# Designing a minibinder against a DUF600 family protein

The target is a DUF600 family protein from Thermomonosporaceae, or possibly one domain of it: MSEQLNPADQNRLLEEMTLVLVHSLPAAWQECVVVHRSVGSHGETLGQVRKVSGPGLPSLWTPPPALGELFARLRSGMYADGLGTWFSAKFRLTYPFSYQVEYDRENEPKWASPPPPDAYAEELRLHPRGAENVPDWLREKQQPSGGQ

The starting minibinder: MSSRSSLSAEAGRRAMAAFVSLAEEFRAAFRGAVFSGEVVEELVPVSPEQYEAVRRVYDSFGEDELQLENEDYAVQFRLEPDGVVVRFIPLRR

Modelled complex:
Amino acid sequence: MSEQLNPADQNRLLEEMTLVLVHSLPAAWQECVVVHRSVGSHGETLGQVRKVSGPGLPSLWTPPPALGELFARLRSGMYADGLGTWFSAKFRLTYPFSYQVEYDRENEPKWASPPPPDAYAEELRLHPRGAENVPDWLREKQQPSGGQ
Amino acid sequence: MSSRSSLSAEAGRRAMAAFVSLAEEFRAAFRGAVFSGEVVEELVPVSPEQYEAVRRVYDSFGEDELQLENEDYAVQFRLEPDGVVVRFIPLRR
């Protein structure tokens, strides 16, 4: 199940995300930012949309469920043996079709919806890392609550 | 596999729903001003749980100001030490 996606396959998924977004976004959109964060089986996908009119403030926007599924496939396909996969992705789409994506394989996600404690150990089981590649925050959180 | 995708979408919907629920509470409180077409801004004391829910959404995007919007109005939130500044902006004339 964890076959690595080559760059062309990764780009195809990103183009599919663009298509899903363009078909779902409200009228007059100018910029859409979607953030996806995962550890183990826990994940969250949140969006915001900035429109042409108004003060330029982004509005919170719920991406279609298909987008979370595409991020999950991308995340799994970007797993690298001993190196894990990314924890956070930010996808920025600018009208009409221009996108940029950023990944974070190191830092603890700034969760809107914090995961259950057992998700961190599950992450290391699903996406193993060599000991030197496990971030300190993940090493600490995957351990049971100790030192009471 | 589909349960993994469902969980990811569900978590995002939960975060959004908490924020929307907070906005709906404040919209009810300011109903008359919103329907008059005036911009209304007020510091509203909120529970620590509500404060944290707003803070987590802002931190999630790395933004200083965010809003919720529908066809009729926009609601903007700004965190202050003593509560949340809520600003209703009518969008319909």

Every structure here is a computer model, and every verdict on binding is a prediction drawn from the modeled interface, not a measurement.

## The second strand and the loop before it

The first step checks A15→I and Q67→F in silico, and the pair looks like a downgrade. In the parent, binder A15 on helix 1 only grazes target L46 and A112. Binder Q67, on strand 2, pairs its backbone with target P58 and L60 and hydrogen-bonds to S59. Phenylalanine has no polar side chain to offer, but the variant cannot be placed reliably, so neither mutation can be singled out.

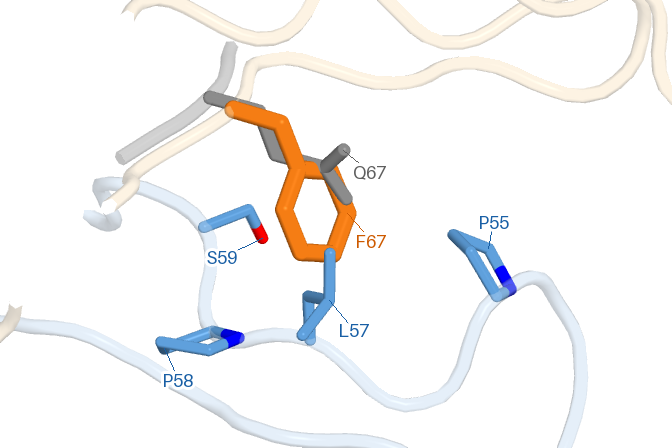
Binder Q67→F near target L57, P58 and S59, with the old side chain in gray, the new one in orange and target residues in blue. Throughout, dashed lines are the polar contacts of just the one model drawn; a bond that most other predictions lack is treated as absent in the text.

The E63→L variant, set against the parent, is predicted to be a weaker binder. The binder's E63 sits in a loop and hydrogen-bonds to target Q48, which a leucine side chain cannot do. The model finds no dependable binding position, suggesting that this polar contact matters.

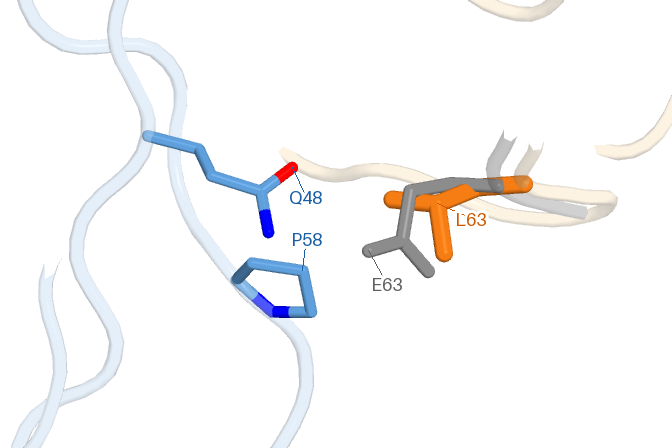
Binder E63→L beside target Q48 and P58.

In terms of predicted binding, L7→F with Q67→N is a step backward. Binder L7 only skims target S41 and G43. Asparagine keeps the amide of binder Q67 but is a carbon shorter, and may fall short of target S59. With the placement again uncertain, that remains a guess.

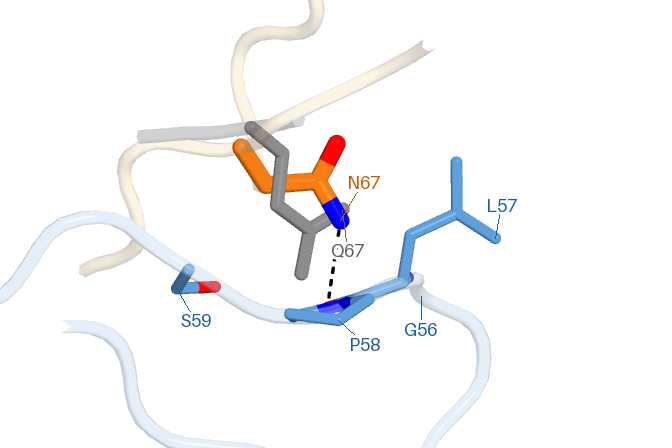
Binder Q67→N alongside target G56 through S59.

Modeled together, F30→H and G62→D look like a major upgrade. Binder position 30 has no lasting target contact either way. In the loop before strand 2, however, the new D62 forms a salt bridge with target K90, where glycine offered nothing. Nearby, binder E63 gains a salt bridge to target R50 and contact with P58, and binder F61 reaches target V33. Binder V57 leaves target L60, and binder S60 loses its backbone bond to target R37.

Acidic side chains facing basic ones are a plausible explanation, though the mutations are not tested separately. Both carry forward into the new parent.

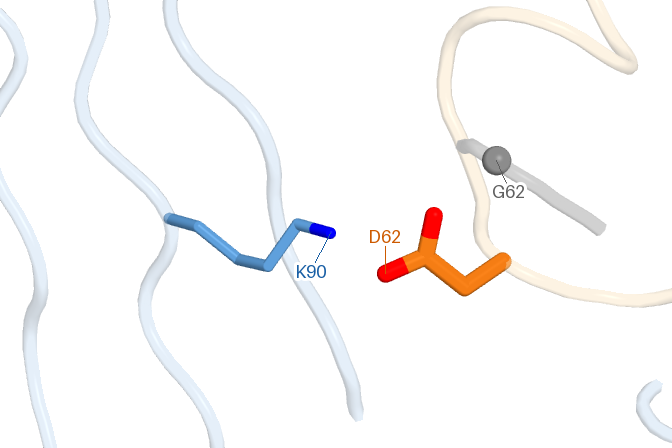
Binder G62→D next to target K90.

## Helix 3 and the strands

The variant with S60→G and E69→R is expected to bind far more weakly than the parent. Glycine removes the hydrogen bond from binder S60, on helix 3, to target R37. On strand 2, binder E69 gives up a salt bridge with target K51 and a hydrogen bond to S59, and the arginine bonds to the backbone of target S53 instead. Placing a positive charge near a lysine probably adds to the cost.

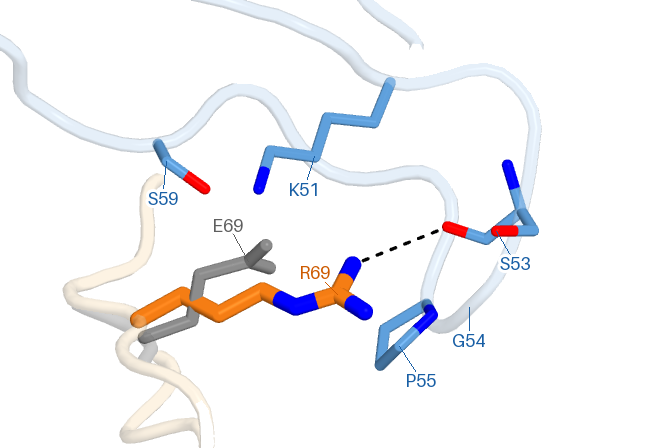
Binder E69→R among target K51, S53, P55 and S59.

For predicted binding, R56→L with L91→D is a large step backward. At binder position 56 on helix 3, leucine still meets target W111 and A112 but no longer reaches P114. Binder L91, in a loop, rests against target P55, and aspartate loses that contact. Binder A11 also drops its backbone bond to target S113, though binder R14 picks up a bond there. Thinner coverage of the two prolines may be to blame.

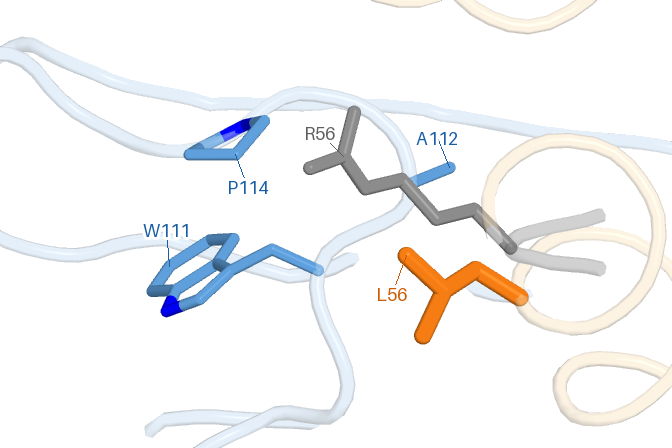
Binder R56→L by target W111, A112 and P114.

Tried in silico, L7→K with Q76→L looks like a severe downgrade. Binder position 7 remains at the fringe, near target G43, and binder position 76 on strand 3 lies against target L57 before and after. The contacts do not explain this result.

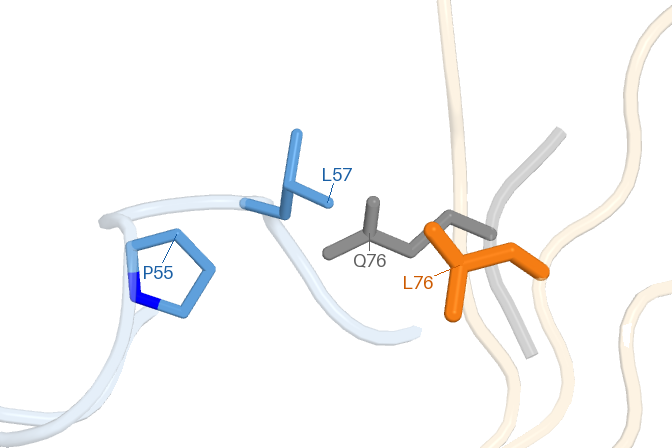
Binder Q76→L near target P55 and L57.

The variant with F61→H and Q67→Y is a much weaker predicted binder than the parent. Binder F61, on helix 3, spreads across target V33, V35, L46, G47, Q48 and L60. The smaller, more polar histidine touches only L46 and L60, plus a backbone bond to Q48. Binder Y67 preserves the strand pairing and reaches target P55, but loses the glutamine's hydrogen bonds to L57 and S59. The whole binder shifts, and helix 1 sheds contacts. Either mutation could be responsible.

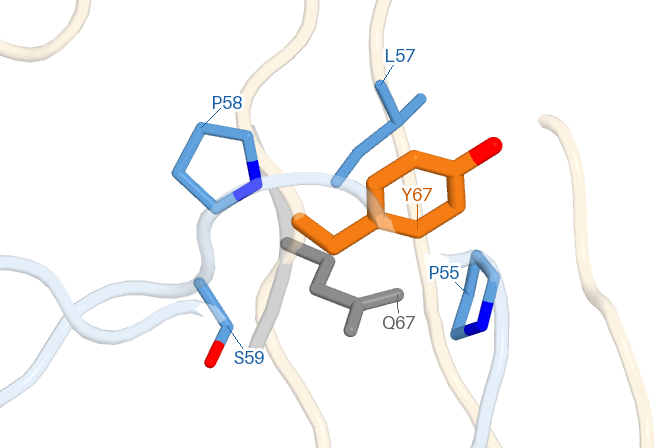
Binder Q67→Y with target P55, L57, P58 and S59.

R56→W alone is a large setback in modeled binding. The tryptophan keeps target W111 and A112, loses P114, and adds L46 and a bond to the backbone of K110. Farther away, the salt bridges from binder E63 to target R50 and from binder E69 to target K51 both vanish. The bulky ring seems to win local contacts at the expense of the wider fit.

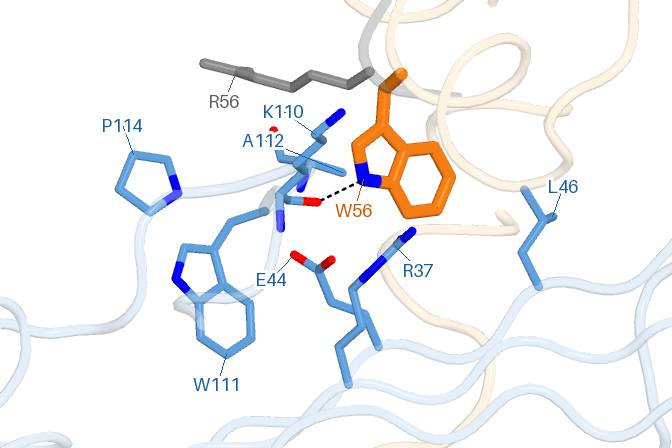
Binder R56→W among target L46, K110, W111, A112 and P114.

In the model, R56→H with F61→D looks like a steep downgrade. No trustworthy complex emerges, so the new contacts are unknown. Binder position 56 becomes shorter, and position 61 would bring a charge to the greasy patch around target V35 and L46, where shedding its water is likely to be costly.

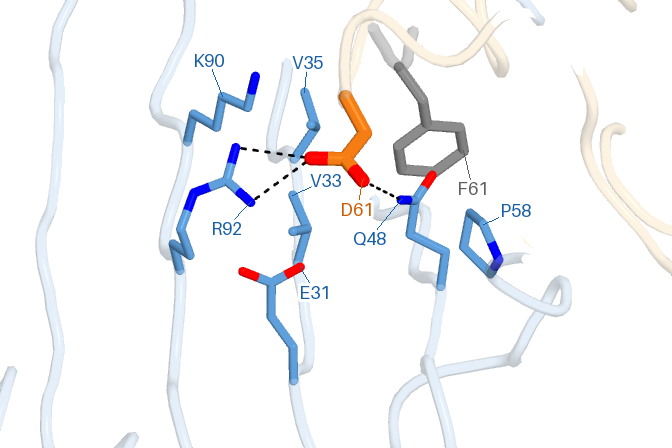
Binder F61→D near target V33, V35, Q48 and P58.

Against the parent, the variant with E63→T and L66→F is predicted to bind much less well. Binder T63 still touches target P58, but the hydrogen bond to Q48 and the salt bridge with R50 are gone. On strand 2, binder F66 keeps target L60 while trading P58 for Q48. The salt bridge to target K51 also breaks. As with E63→L, losing the carboxylate is a likely contributor.

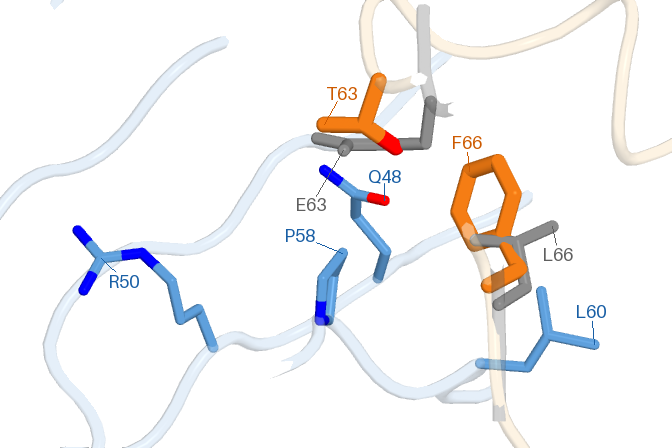
Binder L66→F and E63→T around target Q48, R50, P58 and L60.

## Helix 1 and the surface around target L60

As far as predicted binding goes, S8→E with E69→R is a long step backward. The small binder S8 nestles against target G43 and E44, hydrogen-bonding to T45 through both backbone and side chain. Glutamate touches G43 and G68 but loses the T45 bonds, perhaps because it is too long or is repelled by E44. Binder R69 once more forfeits the salt bridge with target K51.

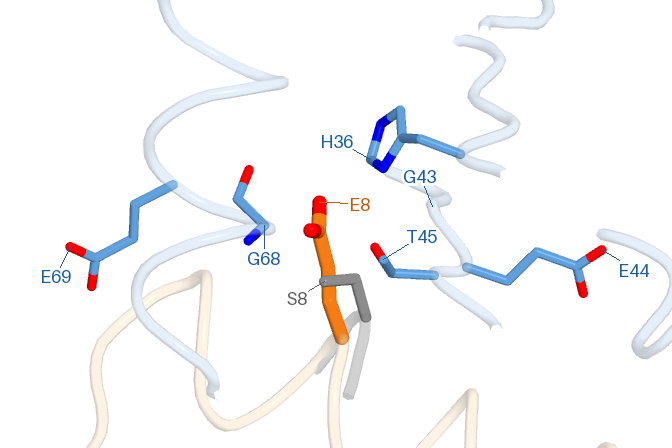
Binder S8→E near target G43, E44, T45 and G68.

Checked in silico, S2→N looks like a wash. At the tip of the binder's helix 1, both side chains merely brush target E69, so there appears to be little at stake. The parent stays as it is.

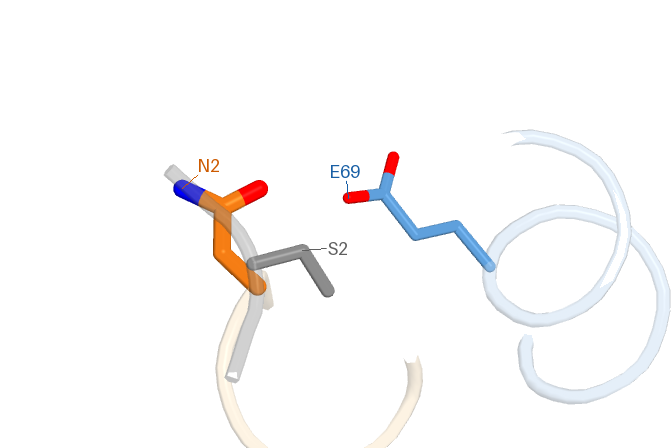
Binder S2→N near target E69.

The L66→I variant is expected to be a weaker binder than the parent. Binder L66 touches both target P58 and L60, while isoleucine keeps only L60. Small rearrangements follow in helix 3, including the loss of binder F61's contact with target V33. The two side chains are equally large and similarly greasy, so shape probably makes the difference.

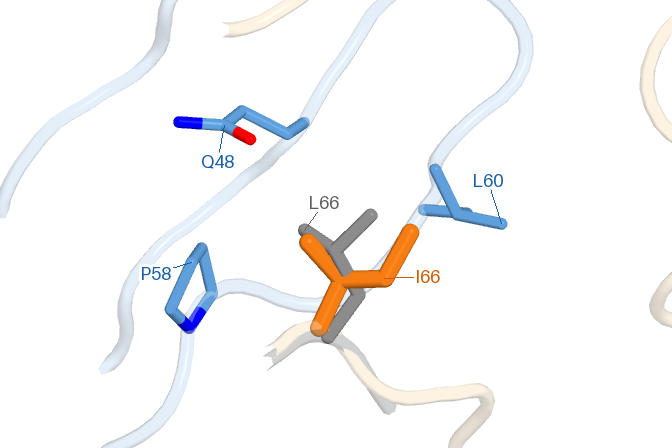
Binder L66→I by target Q48, P58 and L60.

In predicted binding, A15→N with M16→V falls behind the parent. Binder N15 makes fuller contact with target L46 and A112 and hydrogen-bonds to S113, although binder A11 loses its own bond there. Binder M16 lies against target L60 and W61, whereas valine leaves both and hardly reaches T62. It may simply be too short.

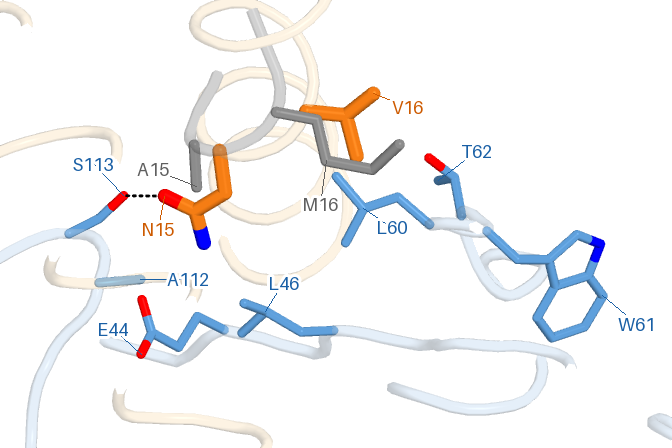
Binder A15→N and M16→V among target L46, L60, W61, T62, A112 and S113.

Modeled on its own, M16→I looks like an upgrade. The binder's isoleucine gives up target W61 but, unlike valine, holds on to L60. The contacts alone do not account for the gain, though a less flexible side chain that still reaches L60 may pay a smaller price for being held in place. I16 joins the parent.

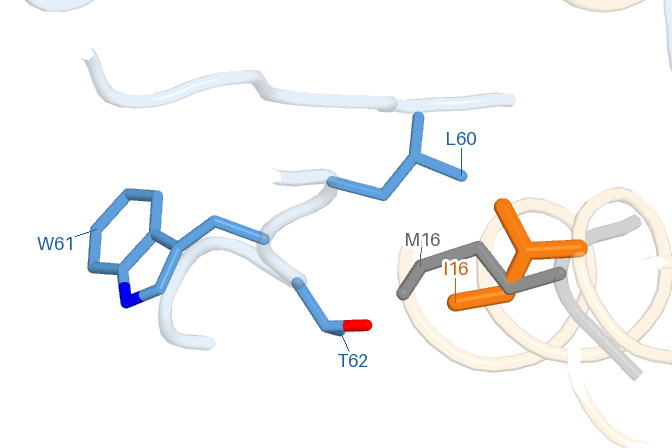
Binder M16→I beside target L60, W61 and T62.

The variant with F61→L and E63→I is a far weaker binder than this parent in the prediction. Of the broad patch under binder F61, leucine retains only target L46. Binder I63 loses the bonds to target Q48 and R50, and binder S8 loses its backbone pairing with target T45. Greasy side chains seem a poor substitute for the ring's breadth and the acid's charge.

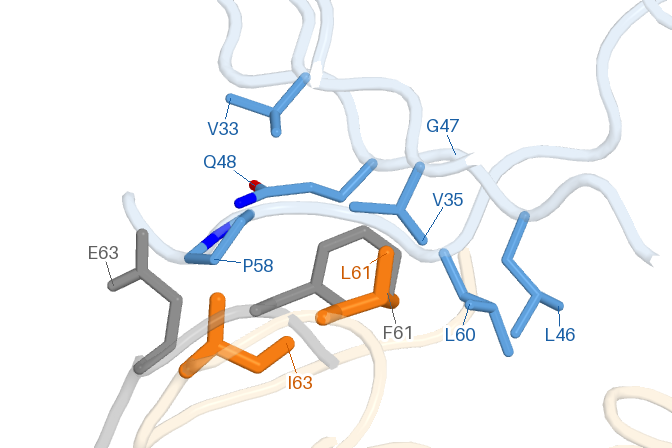
Binder F61→L and E63→I over target V33, V35, L46, Q48 and L60.

In terms of predicted binding, L7→S with A9→I is an improvement over the parent. Binder position 7 still only grazes target G43. Binder A9 touches just target P65, while isoleucine extends across T45, P63, P64, P65 and G68. Binder V57 also gains contact with target L46. Filling that proline-rich surface is the likelier source of the gain, although neither mutation is tried alone. Both are kept.

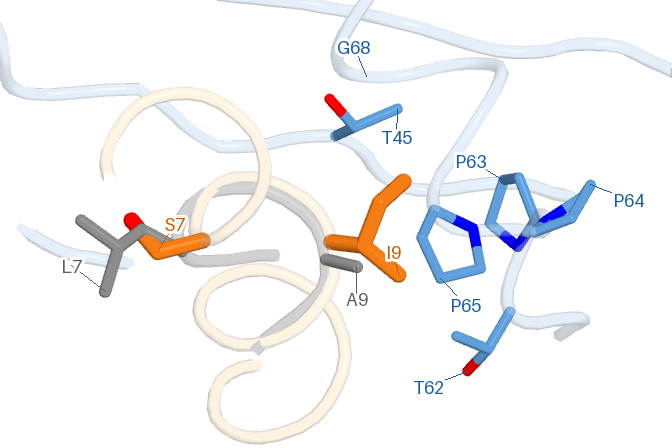
Binder A9→I and L7→S with target T45, P63, P64, P65 and G68.

## The whole interface

The best design carries L7→S, A9→I, M16→I, F30→H and G62→D. It is predicted to bind far better than the starting design, with a confidently modeled interface.

Its sequence is: MSSRSSSSIEAGRRAIAAFVSLAEEFRAAHRGAVFSGEVVEELVPVSPEQYEAVRRVYDSFDEDELQLENEDYAVQFRLEPDGVVVRFIPLRR

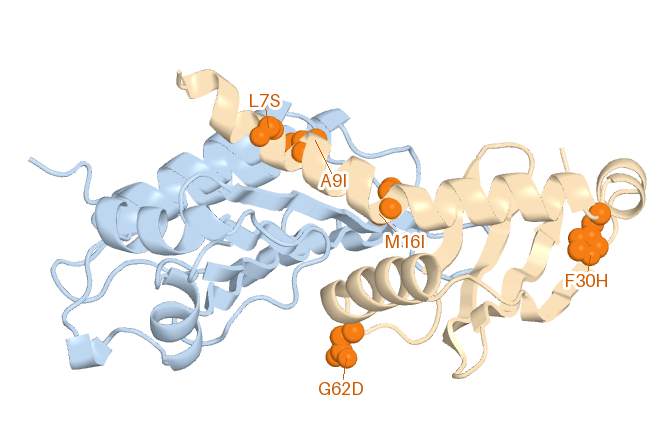
The final complex, with the target in pale blue, the binder in pale orange and the side chains that differ from the start as orange spheres.

The predictions favor a hydrophobic center. The binder's F61 supplies a broad aromatic ring over target V33, V35 and L46, while its I16, F19 and L68 gather around target L60. Binder position 66 prefers leucine, which reaches target P58. On helix 1, the favored design has a small S8 bonding to target T45 and an I9 covering target P63 to P65.

Around that center, the predictions favor matched polar partners: binder E63 for target Q48 and R50, binder E69 for target K51, and binder S60 for target R37. Binder Q67 pairs with the target's L57 to L60 stretch, and binder R56 sits by target W111 and A112. Binder D62 arrives with the largest predicted gain, but its salt bridge to target K90 is not among the final model's contacts, so its role is less certain.

The clearest things to avoid, each tested alone, are leucine at binder position 63, tryptophan at 56 and isoleucine at 66. Paired mutations also argue against a smaller or charged residue at binder position 61, a positive charge at 69, and replacing Q67 or S8. New contacts tend not to help predicted binding when they come at the cost of these anchors.